# Changing a minibinder against a Flavobacteriaceae acid protease

The target is an acid protease from a Flavobacteriaceae bacterium.

Target sequence: MKFVKKNLSKTNNTFLKDLLNKQQFVKVKLYKIKTQHLICFGSINNVKATFLIDTGASNSCISLENIDVYDLKTEGEKFEASGASDKKMEAILSKECKFKLGRFSMKKQKFVLLDLNHINSLLESQNVKKINGIIGAEFLKATKAIIDYNNLDLFLKI

Starting binder sequence: MEIKASVLQDNDGEYEAEISAEDDDGYVTQYEIVYLDSSDADEVEVEIEYNGETYRLTAYLED

Backbone model:
Amino acid sequence: MKFVKKNLSKTNNTFLKDLLNKQQFVKVKLYKIKTQHLICFGSINNVKATFLIDTGASNSCISLENIDVYDLKTEGEKFEASGASDKKMEAILSKECKFKLGRFSMKKQKFVLLDLNHINSLLESQNVKKINGIIGAEFLKATKAIIDYNNLDLFLKI
Amino acid sequence: MEIKASVLQDNDGEYEAEISAEDDDGYVTQYEIVYLDSSDADEVEVEIEYNGETYRLTAYLED
Repeated sequence: MKFVKKNLSKTNNTFLKDLLNKQQFVKVKLYKIKTQHLICFGSINNVKATFLIDTGASNSCISLENIDVYDLKTEGEKFEASGASDKKMEAILSKECKFKLGRFSMKKQKFVLLDLNHINSLLESQNVKKINGIIGAEFLKATKAIIDYNNLDLFLKI
Repeated sequence: MEIKASVLQDNDGEYEAEISAEDDDGYVTQYEIVYLDSSDADEVEVEIEYNGETYRLTAYLED
């Protein structure tokens, strides 16, 4: 079957964006870094932040060292979190905060606060700027996220 | 190096200009955001500093 439209020269980005926009999705740009990770820019409580997009992470996280920078409040007791390594890390949950990823905004996001030094050491070794947090599966599922690797777009349902 | 800028409206109706710089390999190296009021939304002049040089662009509202 032949695809015939004057708009064949439009990128898949434009077509997919238009379709999903009708379904209350907003498009957020993704960026590549030298380590081949995808990152997104946004803010925590109106302070600029860089996030790594990680579908393999169960929860969204903010670096523990950034609590004061982002004016984050904590709740509950410290608990142990484990990553892909056997190493256990102390974590604590943030209270709700204002969160943006590009043009996507929400007022009540919580993050797991934990040490991100192992990933940031890797990034630094490649002359890549530190990340401040990780966007994980809980957020991506809640927003019905669609990652378009060809166009480097993240679609999030409001 | 490629520098791009756009004006975006978020889902709360607030406007921002976003500026990014990518190296020749397509990796992002710099990012800036400027929060705007509605009177500036369709077209704004923005700048970004990269390697000690200032680049000036016009950012246009993106749908």

Every structure and outcome described here comes from computational prediction, and none has been measured.

Mutant 1. Histidine in place of Glu18, in the binder's second strand, is predicted to boost binding. The glutamate only grazes target Tyr31 and Gly102, whereas the histidine rests against Gly102. Glycine has no side chain, so its exposed backbone may suit a flat ring. Contacts also appear along the third strand: binder Tyr31 meets the target's own Tyr31, binder Ile33 lies against target Gly42, and binder Tyr35 hydrogen-bonds to the backbone of target Asn46. This mutant becomes the working design.

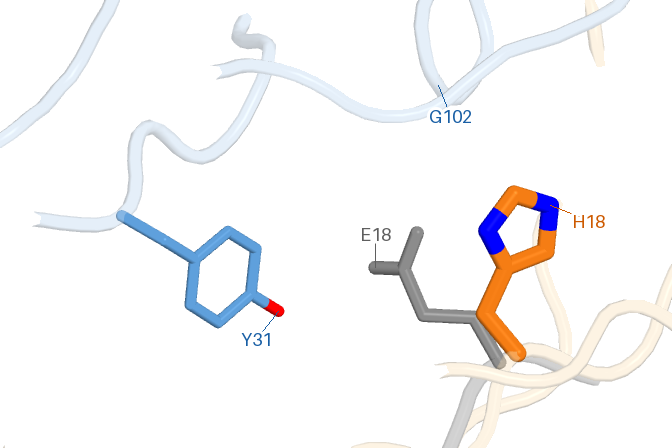
Histidine (orange) in place of binder Glu18 (gray), with target Tyr31 and Gly102 in blue. Throughout, dashed lines are the polar contacts of just the one model drawn; the text counts only contacts that most of the models share.

Mutant 2. With phenylalanine in place of Tyr31 in the third strand, and glutamine in place of Glu62 and serine in place of Asp63 in the tail, the binder is inferior by the score to the working design. Phe31 keeps the tyrosine's contacts with target Tyr31, Phe41 and Lys48, and Gln62 keeps a backbone hydrogen bond to target Arg103. Ser63 gives up a salt bridge with target Lys17 for a backbone bond to Arg103, while binder Thr29 loses its backbone bond to target Lys129. Removing negative charge near basic residues may be the cost, but the changes are not tested separately.

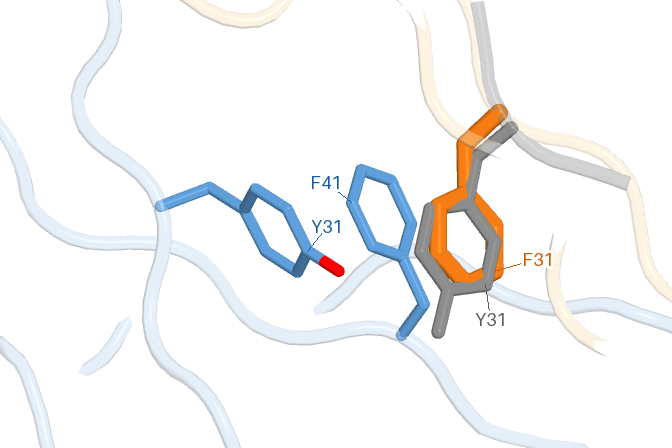
Phenylalanine in place of binder Tyr31, with target Tyr31 and Phe41.

Mutant 3. Phenylalanine in place of Val28, methionine in place of Gln30 and tyrosine in place of Asp63 give a large predicted loss. In the loop before the binder's third strand, Val28 sits against target Tyr31, Ile39 and Phe41. Phenylalanine keeps these partners, reaches target Ile33 and adds a bond between its backbone and that of target Lys32. Binder position 30 only brushes target Lys129 either way. However, the tail's salt bridge with target Lys17 gives way to a backbone hydrogen bond, and binder Leu8 comes off target Arg103. No single change can be blamed, but added contact in one place clearly does not ensure a better design.

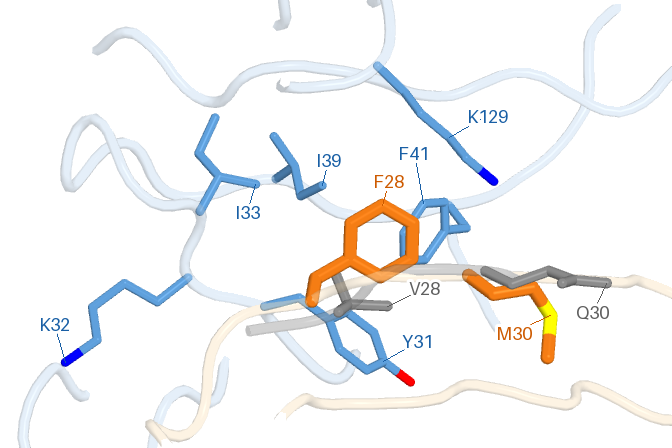
Phenylalanine in place of binder Val28 and methionine in place of Gln30, with target Tyr31, Lys32, Ile33, Ile39, Phe41 and Lys129.

Mutant 4. Alanine in place of Asp10, phenylalanine in place of Gln30 and serine in place of Tyr31 are predicted to diminish binding sharply. In the binder's first strand, Asp10 forms a salt bridge with target Lys100 and lies against Arg103 and Ser105; alanine retains only Arg103. Phe30 finds no stable partner, and Ser31 still contacts target Phe41 and Lys48 but no longer target Tyr31. Binder Thr29, Ile33 and Tyr35 lose contacts too. Binder Asp12 takes over the bridge to Lys100 and Asn11 reaches target Phe104, which apparently cannot make up for the losses along the strands.

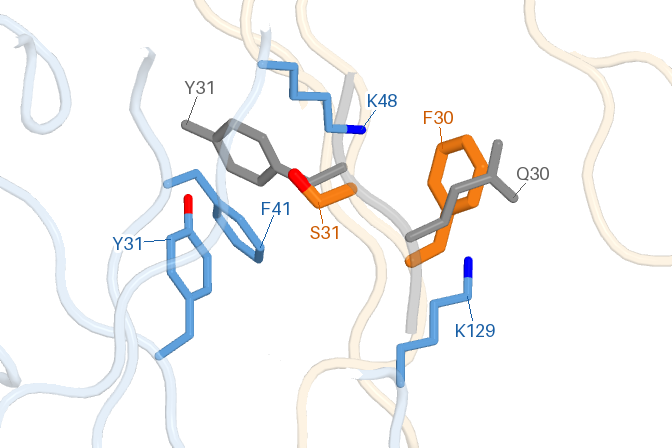
Serine in place of binder Tyr31 and phenylalanine in place of Gln30, with target Tyr31, Phe41, Lys48 and Lys129.

Mutant 5. Glycine in place of Tyr35, in the binder's third strand, is far inferior by the score. The tyrosine hydrogen-bonds to the backbone of target Asn46, and with glycine the binder can no longer be placed reliably on the target. Glycine removes the side chain and also tends to destabilize a strand, so either the lost contact or a looser fold could be responsible.

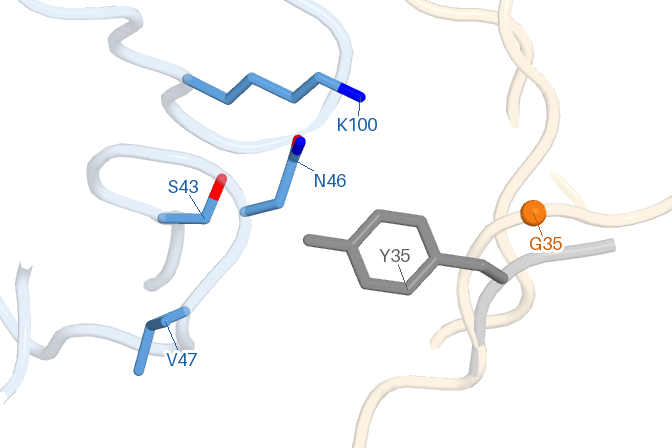
Glycine in place of binder Tyr35, laid onto the working design's pose, with target Ser43, Asn46, Val47 and Lys100.

Mutant 6. Aspartate in place of Asn11, in the loop after the binder's first strand, brings a large predicted loss. The asparagine pairs its backbone with that of target Arg103, hydrogen-bonds to the backbone of target Ser105, and nestles against Ser105 and Ile158. Aspartate keeps only the backbone pairing. Binder Leu8 slips off Arg103, and Asp10 and Asp12 lose Ser105, though Asp12 gains a salt bridge with target Lys98. Asparagine and aspartate are nearly the same shape, so the likely cause is chemical: an amide can donate a hydrogen bond to a backbone carbonyl, while a carboxylate cannot and is costlier to bury.

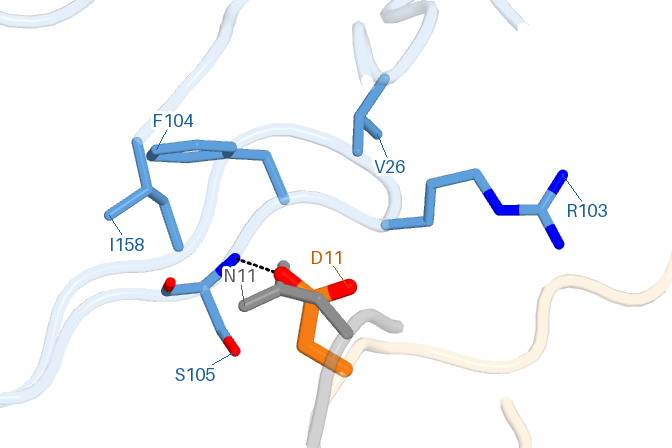
Aspartate in place of binder Asn11, with target Val26, Arg103, Phe104, Ser105 and Ile158.

Mutant 7. Asparagine in place of Leu8, in the binder's first strand, is predicted to diminish binding. Leucine lies across target Gly102 and Arg103, while asparagine hardly reaches the arginine. Although arginine has a charged tip, its stem is hydrocarbon, and a nonpolar leucine probably covers it better than a shorter, polar side chain does.

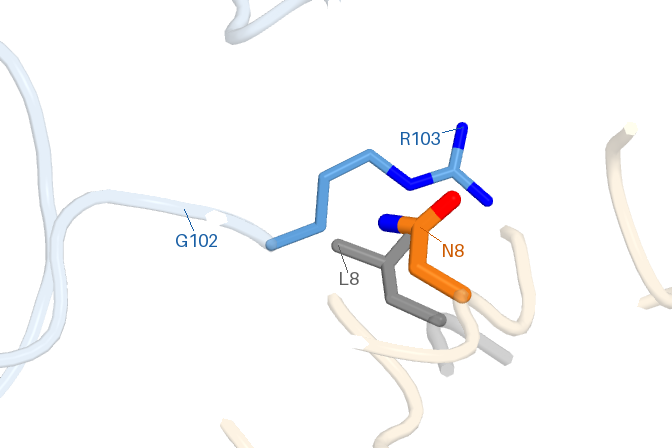
Asparagine in place of binder Leu8, with target Gly102 and Arg103.

Mutant 8. Valine in place of Leu8 is inferior by the score. It stays against target Arg103 but loses Gly102. Binder Asp10 shifts its packing from target Ser105 to Lys100, and binder Tyr35 loses its bond to target Asn46. Being nonpolar seems insufficient here, and leucine's extra reach may matter as well.

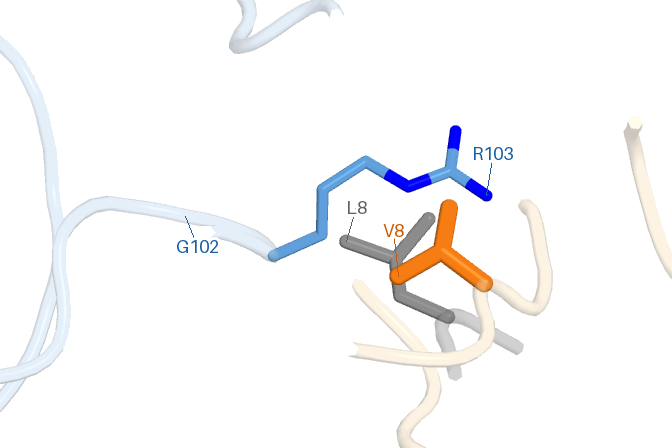
Valine in place of binder Leu8, with target Gly102 and Arg103.

Mutant 9. Tryptophan in place of Glu16, in the binder's second strand, is predicted to diminish binding greatly. The glutamate forms a salt bridge with target Lys100, whereas the tryptophan makes no lasting contact. Binder Gln9, His18 and Val28 also let go of target Arg103, Gly102 and Phe41, respectively, although binder Asn11 picks up target Phe104. The position appears to need an acid facing the lysine, and the bulky ring may also disturb how its neighbors sit.

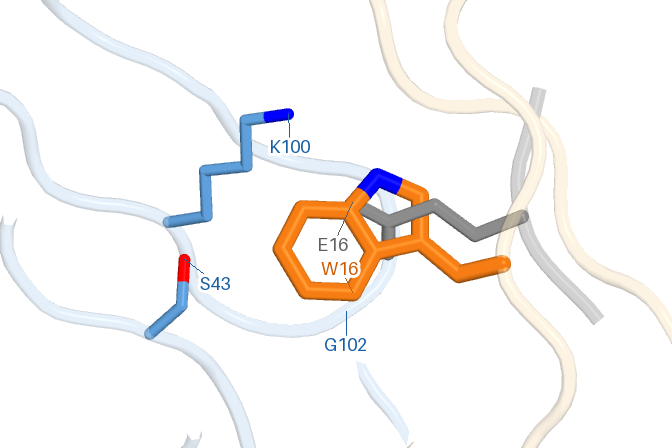
Tryptophan in place of binder Glu16, with target Ser43, Lys100 and Gly102.

Mutant 10. Combining phenylalanine in place of Gln9, leucine in place of Gly26 and alanine in place of Glu32 produces a large predicted loss. In the working design, first-strand Gln9 bonds through its backbone to target Arg103, loop residue Gly26 skims target Lys32, and third-strand Glu32 forms a salt bridge with target Lys48. The mutant has no dependable docked position, so its contacts cannot explain the result. Losing the bridge or the loop's flexible glycine is a plausible cause.

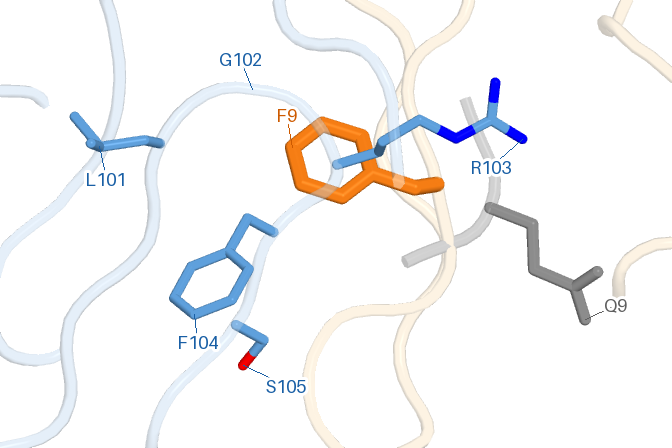
Phenylalanine in place of binder Gln9, laid onto the working design's pose, with target Leu101 through Ser105.

Mutant 11. With alanine in place of Asp10, methionine in place of Tyr27 and arginine in place of Tyr31, the binder is far inferior by the score. Its placement becomes uncertain, leaving only the old contacts as a guide. Binder Asp10 pairs with target Lys100; Tyr27, in a loop, lies along target Lys32, Ile33 and Lys34 and hydrogen-bonds to Gln36; and binder Tyr31 meets target Tyr31 and Phe41. Disturbing these separate patches together may leave too little to hold the binder in position.

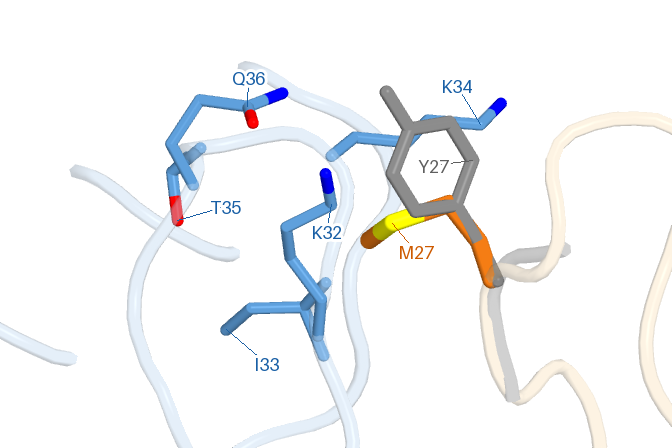
Methionine in place of binder Tyr27, laid onto the working design's pose, with target Lys32 through Gln36.

Mutant 12. With aspartate in place of Glu16, glutamine in place of Glu22 and glutamine in place of Tyr35, the binder is superior by the score. Asp16 preserves the salt bridge with target Lys100, and second-strand position 22 stays at the fringe of target Tyr31. Where Tyr35 bonds to the backbone of target Asn46, Gln35 bonds to that residue's side chain and rests against it. Amides make good partners because each can donate and accept hydrogen bonds, though the predicted gain cannot be assigned to one change. It comes even as binder Ser20, Tyr27 and Val28 lose contact with target Tyr31, Gln36 and Ile39, respectively. All three changes join His18 in the working design.

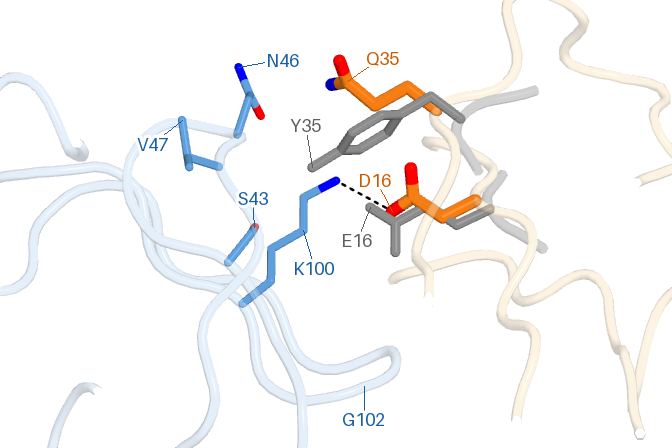
Glutamine in place of binder Tyr35 and aspartate in place of Glu16, with target Ser43, Asn46, Val47, Lys100 and Gly102.

Mutant 13. Isoleucine in place of Asn11, tyrosine in place of Glu62 and glutamine in place of Asp63 amount to a large predicted loss against the new working design. The binder docks differently. Ile11 pairs its backbone with target Gly102 instead of Arg103 and leans on Arg103 and Ser105, without the bond to Ser105 or the contact with target Ile158. In the tail, Tyr62 lies along target Lys27, Val28 and Lys29 and bonds to Lys29 and Asp153, while the Gln63 backbone moves from target Arg103 to Lys17 and Lys27. The loss of the Asn11 amide is a reasonable suspect given mutant 6, but it is not isolated here.

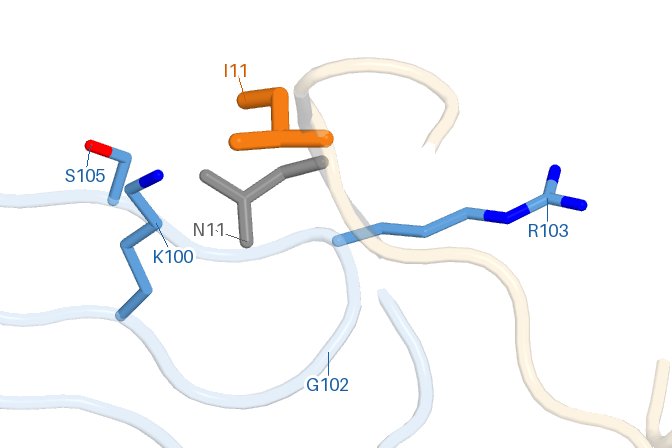
Isoleucine in place of binder Asn11, with the old binder laid onto the new pose beside target Lys100, Gly102, Arg103 and Ser105.

Mutant 14. Phenylalanine in place of Leu8 yields a predicted loss. The ring lies against target Arg103 as leucine does, but binder Asn11 loses its backbone pairing with that arginine. Together with the asparagine and valine results, this suggests that the site suits leucine's particular size and shape, with a larger ring perhaps nudging the nearby loop out of line.

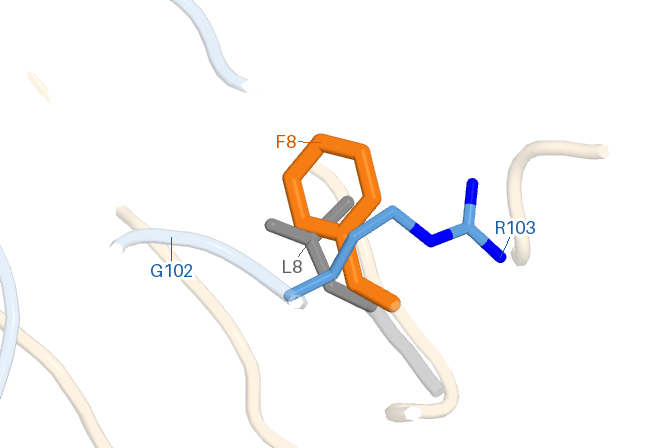
Phenylalanine in place of binder Leu8, with target Gly102 and Arg103.

Mutant 15. Glutamine in place of Asn11, threonine in place of Tyr27 and asparagine in place of Asp63 are predicted to diminish binding. Gln11, still an amide, bonds to target Ser105 and touches Ile158, but loses the backbone pairing with target Arg103. Thr27 only grazes target Lys34, where tyrosine covers Lys32 through Lys34. Asn63 adds a backbone bond to target Lys17, and binder Leu8 regains target Gly102. Keeping an amide may be why this loss is milder than those of the other Asn11 mutants, although the accompanying changes blur the comparison.

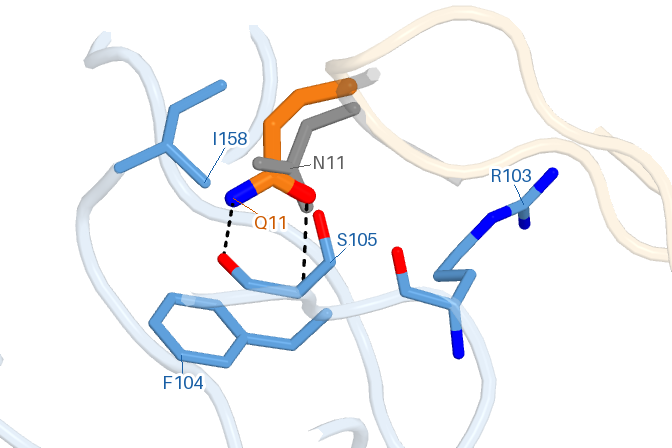
Glutamine in place of binder Asn11, with target Arg103, Phe104, Ser105 and Ile158.

Mutant 16. Serine in place of His18, valine in place of Tyr31 and tryptophan in place of Asp63 leave the binder far inferior by the score. In the working design, His18 covers target Gly102, Tyr31 meets target Tyr31 and Phe41, and the Asp63 backbone bonds to target Arg103. The mutant gives no trustworthy arrangement from which to read new contacts. Replacing interface rings with small side chains may remove needed packing, but the tail change could also contribute.

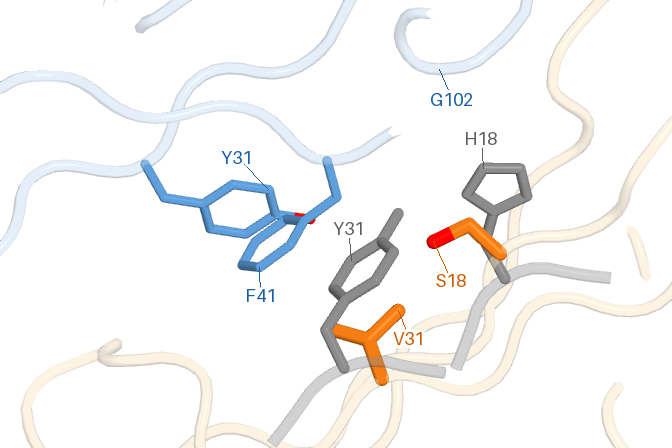
Valine in place of binder Tyr31 and serine in place of His18, laid onto the working design's pose, with target Tyr31, Phe41 and Gly102.

The best design overall is mutant 12, which differs from the start by Asp16, His18, Gln22 and Gln35. It is far superior to the starting binder by the score, and its interface is predicted with confidence.

Final binder sequence: MEIKASVLQDNDGEYDAHISAQDDDGYVTQYEIVQLDSSDADEVEVEIEYNGETYRLTAYLED

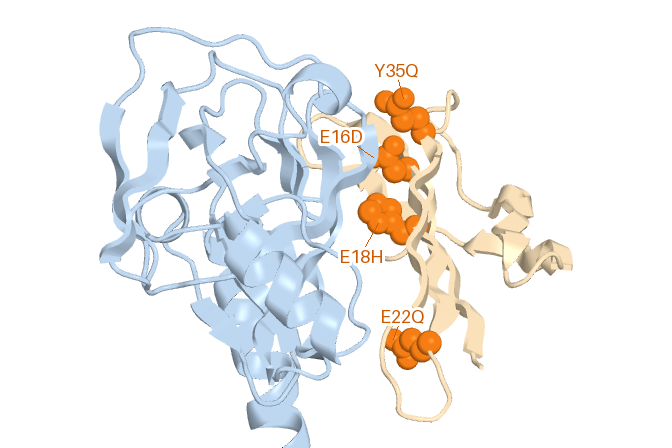
The whole final complex, with the target in pale blue, the binder in pale orange and the side chains that differ from the start as orange spheres.

The predictions favor a binder that fits closely along the target from Lys100 to Ser105. The clearest evidence, from single changes, supports leucine at binder position 8 against target Arg103, asparagine at 11 bonding to Arg103 and Ser105, histidine at 18 over Gly102, and an acid at 16 facing Lys100. Other acids complement the target's lysines in the final model: binder Asp10 pairs with Lys100, Glu14 with Lys98 and Lys100, and Glu32 with Lys48. Binder position 35 appears to need a side chain that can hydrogen-bond to target Asn46. On the weaker evidence of combined changes, the predictions also favor keeping binder Tyr27 along target Lys32 to Lys34, and binder Val28 and Tyr31 on the aromatic patch of target Tyr31 and Phe41. They disfavor glycine at 35, even close substitutes for Leu8 or Asn11, and the removal of acids that pair with lysines at the heart of the interface. Bulk alone is no advantage, since every mutant that introduces phenylalanine, tyrosine or tryptophan is a predicted loss.